# Tuning a minibinder against a DUF2288 protein

The target is a DUF2288 domain-containing protein from Gammaproteobacteria. The binding site runs along a helix and spreads onto neighboring strands and loops.

Target sequence: MHKPTPPDAWLAEEAENPELVRAKIISETARISWLELQKFYAAGSVISVAAELDLISVAFAFSRDDKQQVARWLQSGQVERASEQQAQQWYQQQAELWAVVISPWVLVQDKPLPQQLN

Starting minibinder, 88 residues: MRKGRKLTPRERREMLEMADRQAEVMEPLRDALLRRERKRGDEERVRGIERDAEELERLFLKVRETGSEEDYEEFRRFMRSFIREHGR

Structure prediction before any mutation:
Amino acid sequence: MHKPTPPDAWLAEEAENPELVRAKIISETARISWLELQKFYAAGSVISVAAELDLISVAFAFSRDDKQQVARWLQSGQVERASEQQAQQWYQQQAELWAVVISPWVLVQDKPLPQQLN
Amino acid sequence: MRKGRKLTPRERREMLEMADRQAEVMEPLRDALLRRERKRGDEERVRGIERDAEELERLFLKVRETGSEEDYEEFRRFMRSFIREHGR
Repeated sequence: MHKPTPPDAWLAEEAENPELVRAKIISETARISWLELQKFYAAGSVISVAAELDLISVAFAFSRDDKQQVARWLQSGQVERASEQQAQQWYQQQAELWAVVISPWVLVQDKPLPQQLN
Repeated sequence: MRKGRKLTPRERREMLEMADRQAEVMEPLRDALLRRERKRGDEERVRGIERDAEELERLFLKVRETGSEEDYEEFRRFMRSFIREHGR
């Protein structure tokens, strides 16, 4: 018989269905203003995700504590702590970023300007 | 309301891309939940999941058709409700 999943054990759950974990991640992913994110940046908690990566896949790897995959992204520079230059740029632009919390981290992604849309 | 302004072309594109990703993630979840409840023989839960999955798809397609932030937020709210109701 399964034990109930504790509400605050998000990162510690190894038995939870991967499909459910991804769905929870994407349901909590939202467009957030940099003004609201600045406190997490000041705490060193903001992780910048390169535009070419899938934010949900990166968040999933973080939630599973996949140290090898995270290390690969850090080594390639595709995932990094948000830099002072990025923070300054986002502030000046009044940017809104796609963001998801995988405690203690806040993962953010700034996508490039769009092509023409219908 | 806080979102009284029109979306820029970039904002609309990003919203639609996110909606596409959300729908893509929800399909495997739907399938896994249906398999679970069919194995358990719980026909009432199967019917509930099927009905809600159809509504989720309808809301998604409306987002694709209109590209409006209002339709996207309705889709997003329903997606979160689906996960809460069926995901435990």

The binder meets this site mainly with its first and third helices. All structures and binding effects described here come from computational prediction, not laboratory measurement.

Each design makes substitutions in the baseline, the best binder so far, and is compared with it. Residues belong to the binder unless marked as the target's.

## Q22→D + R80→V

Q22 rests against target I26 and hydrogen-bonds to its backbone, while R80 touches target S27. What happens with aspartate and valine in their places?

The result is a large predicted loss, with no reliable placement of the binder. Aspartate cannot donate glutamine's hydrogen bond, which may matter, although R80→V could also contribute.

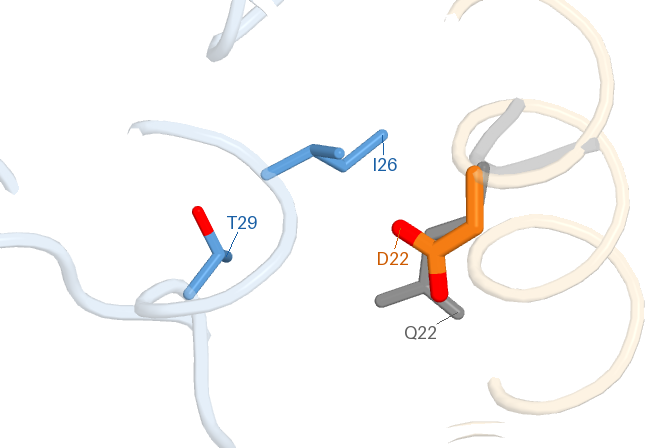
Q22→D overlaid on the baseline pose near target I26 and T29, with the old side chain gray, the new one orange and target residues blue. Each close-up shows one of several predicted models, with close polar atoms joined by dashes; only those that persist from model to model count as bonds in the text.

## E11→A + R88→V

E11 sits near the similarly charged target E96, and R88 grazes target T5. Does removing both charges matter?

The pair is predicted to be about neutral, so the baseline stays. Neither new residue holds a contact, and small packing gains and losses elsewhere may cancel.

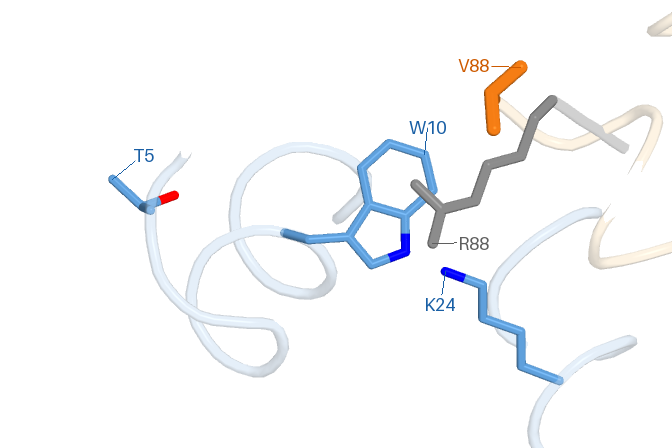
R88→V with target T5, W10 and K24.

## R13→E + P28→G

In the first helix, R13 lies against target P114 and P28 brushes target E19. What do a charge reversal and a glycine do?

Predicted affinity is higher, making this the new baseline. Both positions keep their partners, so their contacts explain little. Removing proline may relax the helix, or glutamate may suit the arginines around it.

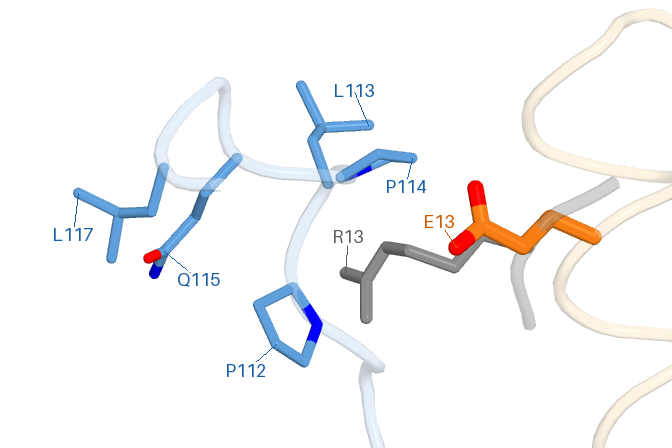
R13→E beside the target loop around P114.

## R10→T + I83→R

R10 touches target L113, while I83, in the third helix, covers target A23 and K24. How do threonine and arginine compare?

The predicted effect is negative. T10 loses the loop contact, and R83 keeps its partners but brings positive charge toward target K24. Either could be costly.

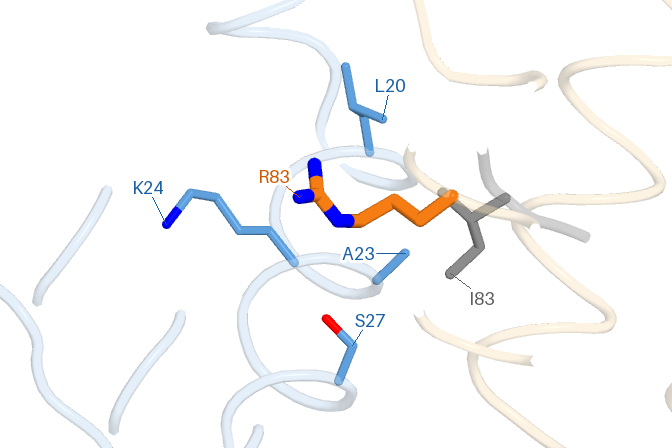
I83→R with target L20, A23, K24 and S27.

## E14→L + L29→F

E14 skims target W98 and K111, and L29 sits on target L20 and A23. What does more hydrophobic surface bring?

It is predicted to destabilize the complex. L14 makes only glancing contacts, while F29 additionally reaches target E19. The ring may fit this patch less comfortably than leucine.

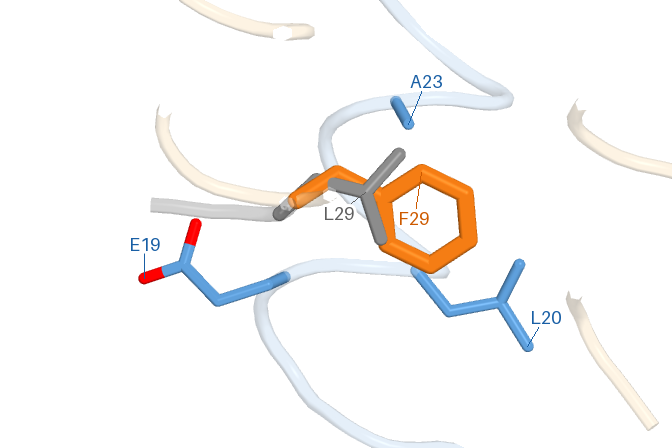
L29→F with target E19, L20 and A23.

## A32→Y + E55→R

A32 touches target E19, whereas E55, in the second helix, has no lasting target contact. What follows from enlarging both?

A predicted gain follows, and both substitutions carry forward. Y32 spans target N17 and E19, plausibly extending the interface with a ring that tolerates polar neighbors. R55 stays off the target, though an indirect contribution remains possible.

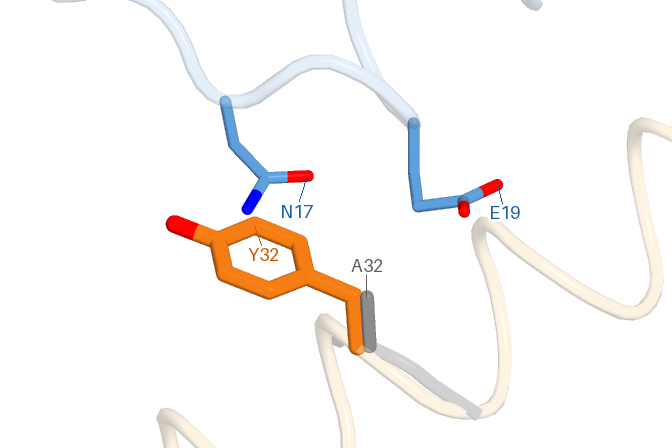
A32→Y with target N17 and E19.

## M1→Q + L29→W

M1 has no regular target partner, and L29 contacts target L20 and A23. How do glutamine and tryptophan fare?

Predicted affinity is much lower. Q1 stays unengaged, and W29 adds target E19, but V25 loses target A23 and R21 loses target I26. The bulky ring may wedge the helices apart.

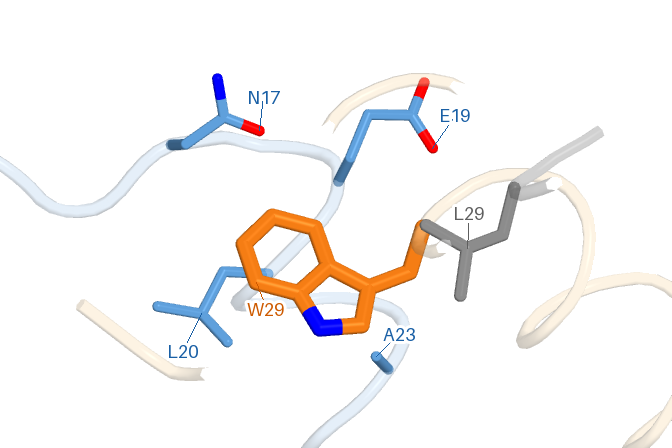
L29→W with target N17, E19, L20 and A23.

## R12→Q + R21→K

R12 makes no consistent target contact. R21 forms a salt bridge with target D54 and lies against target I26 and I56. What if both arginines go?

Predicted affinity is essentially unchanged, and neither substitution is kept. K21 lacks the bridge here and sits near the positive target K111, so the contacts do not explain this tolerance.

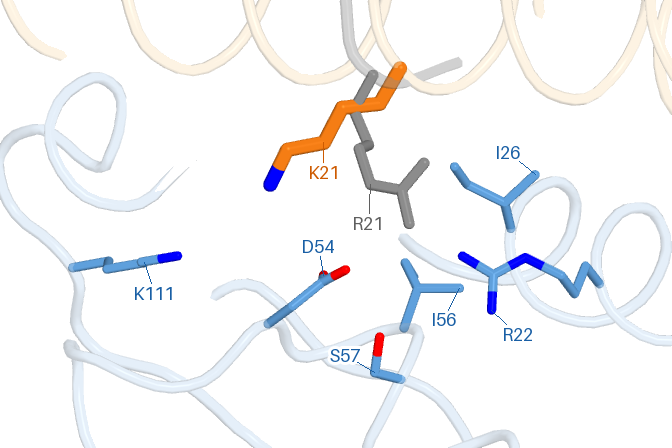
R21→K with target I26, D54, I56 and K111.

## G28→P + Y32→A

G28 grazes target E19, and Y32 covers target N17 and E19. What happens when both return to their starting identities?

The reversal is predicted to be deleterious. A32 no longer reaches target N17, which fits a useful role for tyrosine, but the restored proline may also strain the helix.

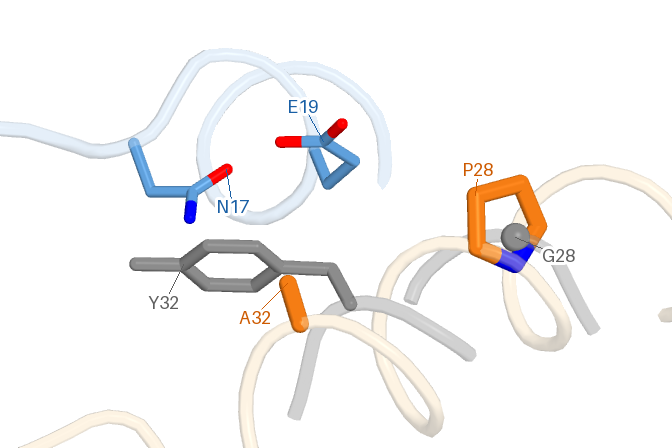
G28→P and Y32→A with target N17 and E19.

## V25→Y + G87→Y

V25 nestles among target R22, A23 and I26, while G87, near the chain's end, brushes target L20. What do two tyrosines do?

The predicted effect is strongly negative, and no dependable binding arrangement emerges. Crowding at position 25 is a reasonable suspicion, though Y87 cannot be excluded.

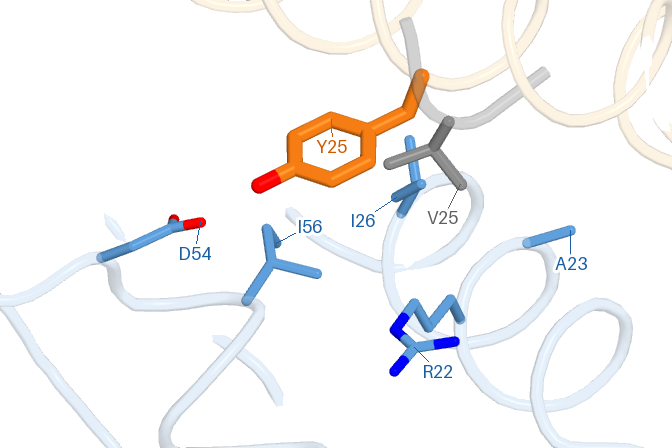
V25→Y with target R22, A23 and I26.

## E17→M + V25→L

E17 forms a salt bridge with target K111, and V25 meets target R22, A23 and I26. How do methionine and leucine perform?

They bring a predicted loss. M17 gives up the bridge, and L25 retains only target I26. Both the missing charge pair and leucine's longer shape could be responsible.

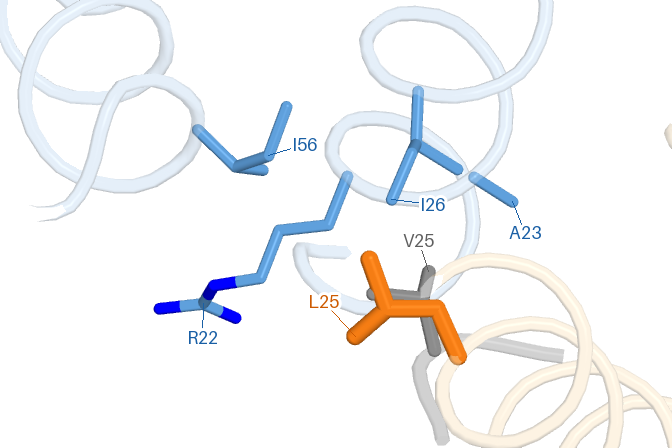
V25→L with target R22, A23, I26 and I56.

## M15→Y + V25→W

M15 only skims target W98, while V25 sits against the target helix. What comes of making both aromatic?

The pair is predicted to destabilize the complex greatly. Y15 reaches target R31 and W98, W25 trades target A23 for target I56, and the binder shifts. Tryptophan probably needs more room than the original pose offers.

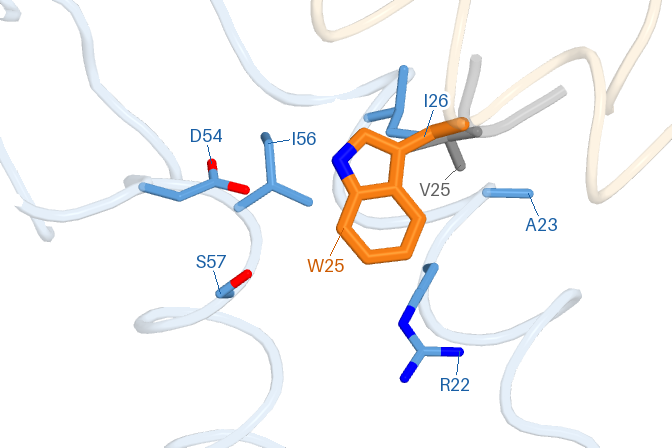
V25→W with target R22, A23, I26 and I56.

## M18→Y + R76→V

M18 lies among target I26, T29 and W98, and R76 hydrogen-bonds to the backbone of target S27. Where do tyrosine and valine lead?

Predicted affinity is lower. Y18 keeps target W98 but turns toward target L55 and K111, hydrogen-bonding to target Q109, while V76 loses contact. Flexible methionine may fill the original recess better than a rigid ring.

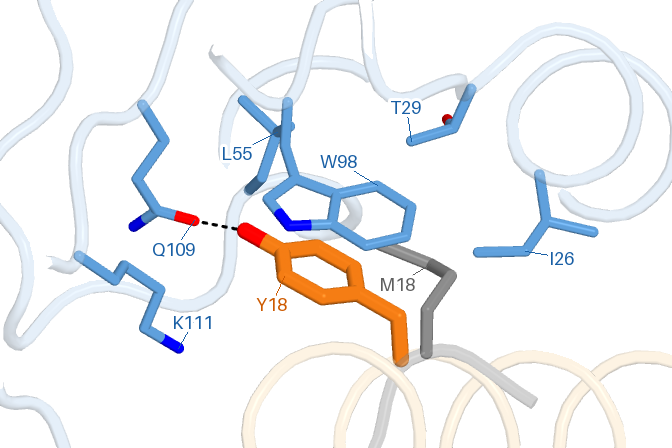
M18→Y with target I26, T29, L55, W98, Q109 and K111.

## Y72→L + M79→Y

On the third helix, Y72 grazes target W98 and M79 touches target S27. What if the tyrosine moves from one position to the other?

The move is predicted to be deleterious. L72 has no stable contact, and Y79 adds target I26, but Q22 loses its hydrogen bond to that residue's backbone. The new ring may disturb this neighboring interaction.

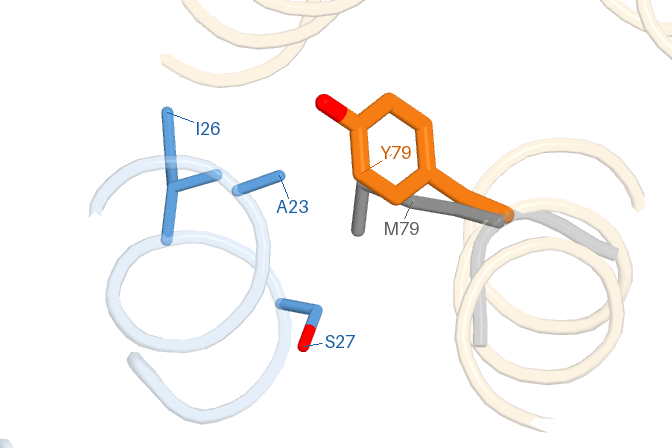
M79→Y with target A23, I26 and S27.

## V25→I + Y32→L

V25 contacts target R22, A23 and I26, and Y32 contacts target N17 and E19. Do isoleucine and leucine make a difference?

Their predicted effect is negative. Both keep the same partners, so the contacts offer no clear cause. Isoleucine may be a little too large, or leucine less suited to a polar edge.

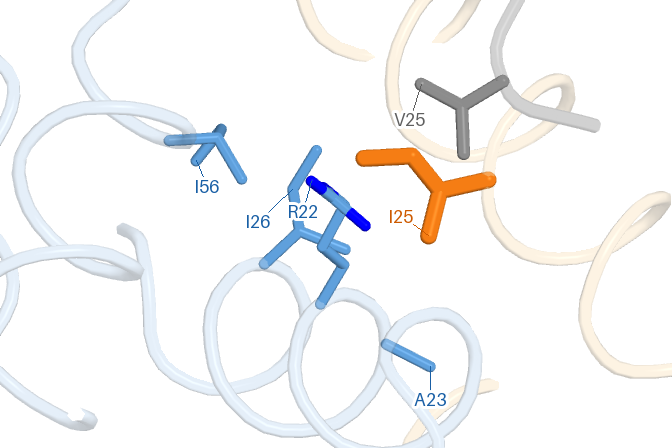
V25→I with target R22, A23, I26 and I56.

## R21→K + R76→T

R21 pairs with target D54 and touches target I26 and I56, while R76 bonds to the backbone of target S27. How do lysine and threonine work together?

They are predicted to be beneficial and enter the baseline. K21 bridges to target D54 and reaches target L117, while T76 holds no target contact. Since R21→K was about neutral alongside R12→Q, the gain may depend on T76 or on the combination.

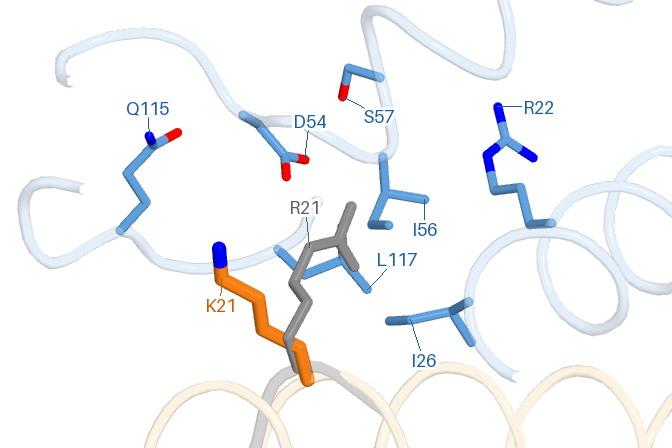
R21→K with target I26, D54, I56 and L117.

## E11→Y + G87→L

E11 now forms a salt bridge with target R31, despite the nearby target E96, and G87 brushes target L20. What do larger, uncharged side chains do?

The outcome is a predicted loss. Y11 lies against target R31 and W98, and L87 against target L20, but the binder shifts and M18 loses target I26. Added bulk at the edges may unsettle the center.

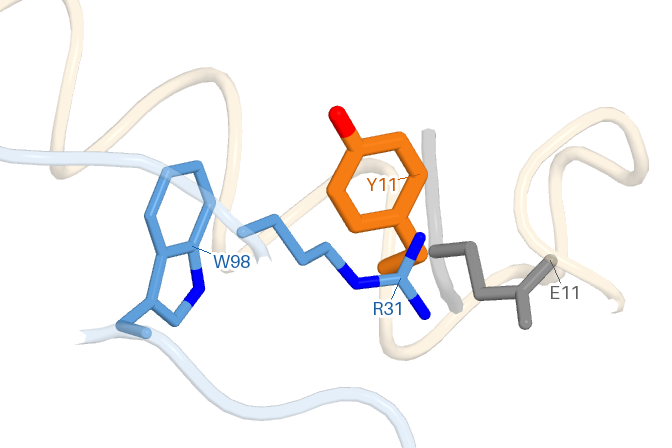
E11→Y with target R31 and W98.

## E14→S + E17→F

E14 hydrogen-bonds to target W98 and rests against it and target P112, while E17 touches target P114. What happens when both glutamates are replaced?

Predicted affinity is lower. S14 keeps the hydrogen bond but loses the packing, and F17 still meets target P114. Reduced coverage, or less negative charge near target K111, could account for this.

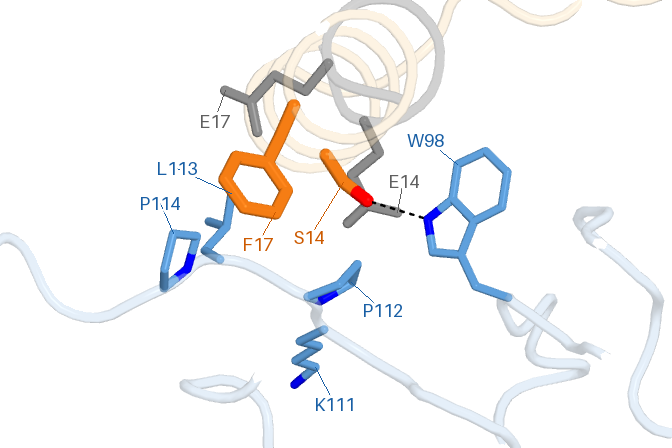
E14→S and E17→F with target W98, K111, P112 and P114.

## L29→K + R80→N

L29 covers target L20 and A23, and R80 touches target S27 and bonds to its backbone. How do lysine and asparagine compare?

The predicted loss is large, and the binder's position becomes uncertain. Burying charge on a hydrophobic patch is a likely cost, and asparagine may be too short for arginine's hydrogen bond.

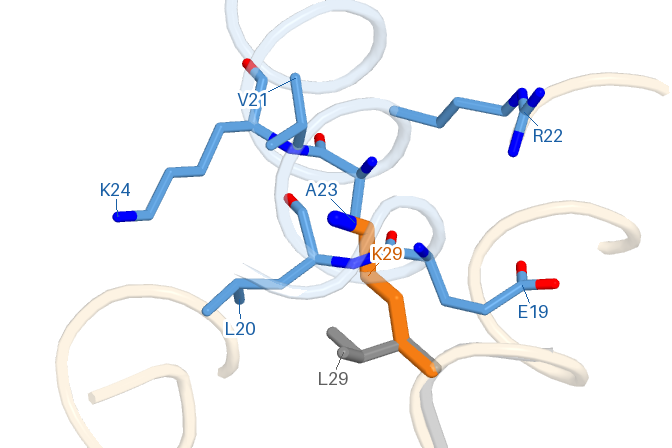
L29→K overlaid on the baseline pose near target E19, L20 and A23.

## The resulting binder and what the target favors

The best design carries R13→E + R21→K + P28→G + A32→Y + E55→R + R76→T. Its predicted affinity is much higher than the starting binder's, and its interface is modelled with confidence.

Final sequence: MRKGRKLTPREREEMLEMADKQAEVMEGLRDYLLRRERKRGDEERVRGIERDAERLERLFLKVRETGSEEDYEEFTRFMRSFIREHGR

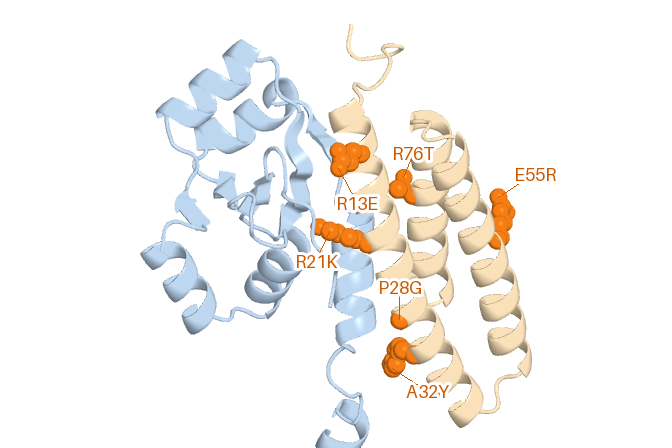
The final complex, with the target pale blue, the binder pale orange and side chains that differ from the start as orange spheres.

The predictions favor a row of modestly sized hydrophobic side chains on the first helix: flexible M18 among target I26, T29 and W98, compact V25 against target R22, A23 and I26, and L29 over target L20 and A23. Y32 extends this row onto polar ground, in a helix without proline at 28. On the third helix, M79 and I83 add nonpolar support.

Around that core, the favored design has hydrogen-bond donors, Q22 and R80, for the backbone of target I26 and S27, and E14 against target W98. It also matches charges, with K21 facing target D54, E11 and E69 facing target R31, and R2 and R5 facing target E96.

Because substitutions come in pairs, individual preferences remain inferences. Still, the predictions argue against anything larger than valine at 25, aromatic rings or lysine at 29 and, more tentatively, tyrosine at 18 or 79. They favor a close fit along the target helix over bulk that simply touches more residues.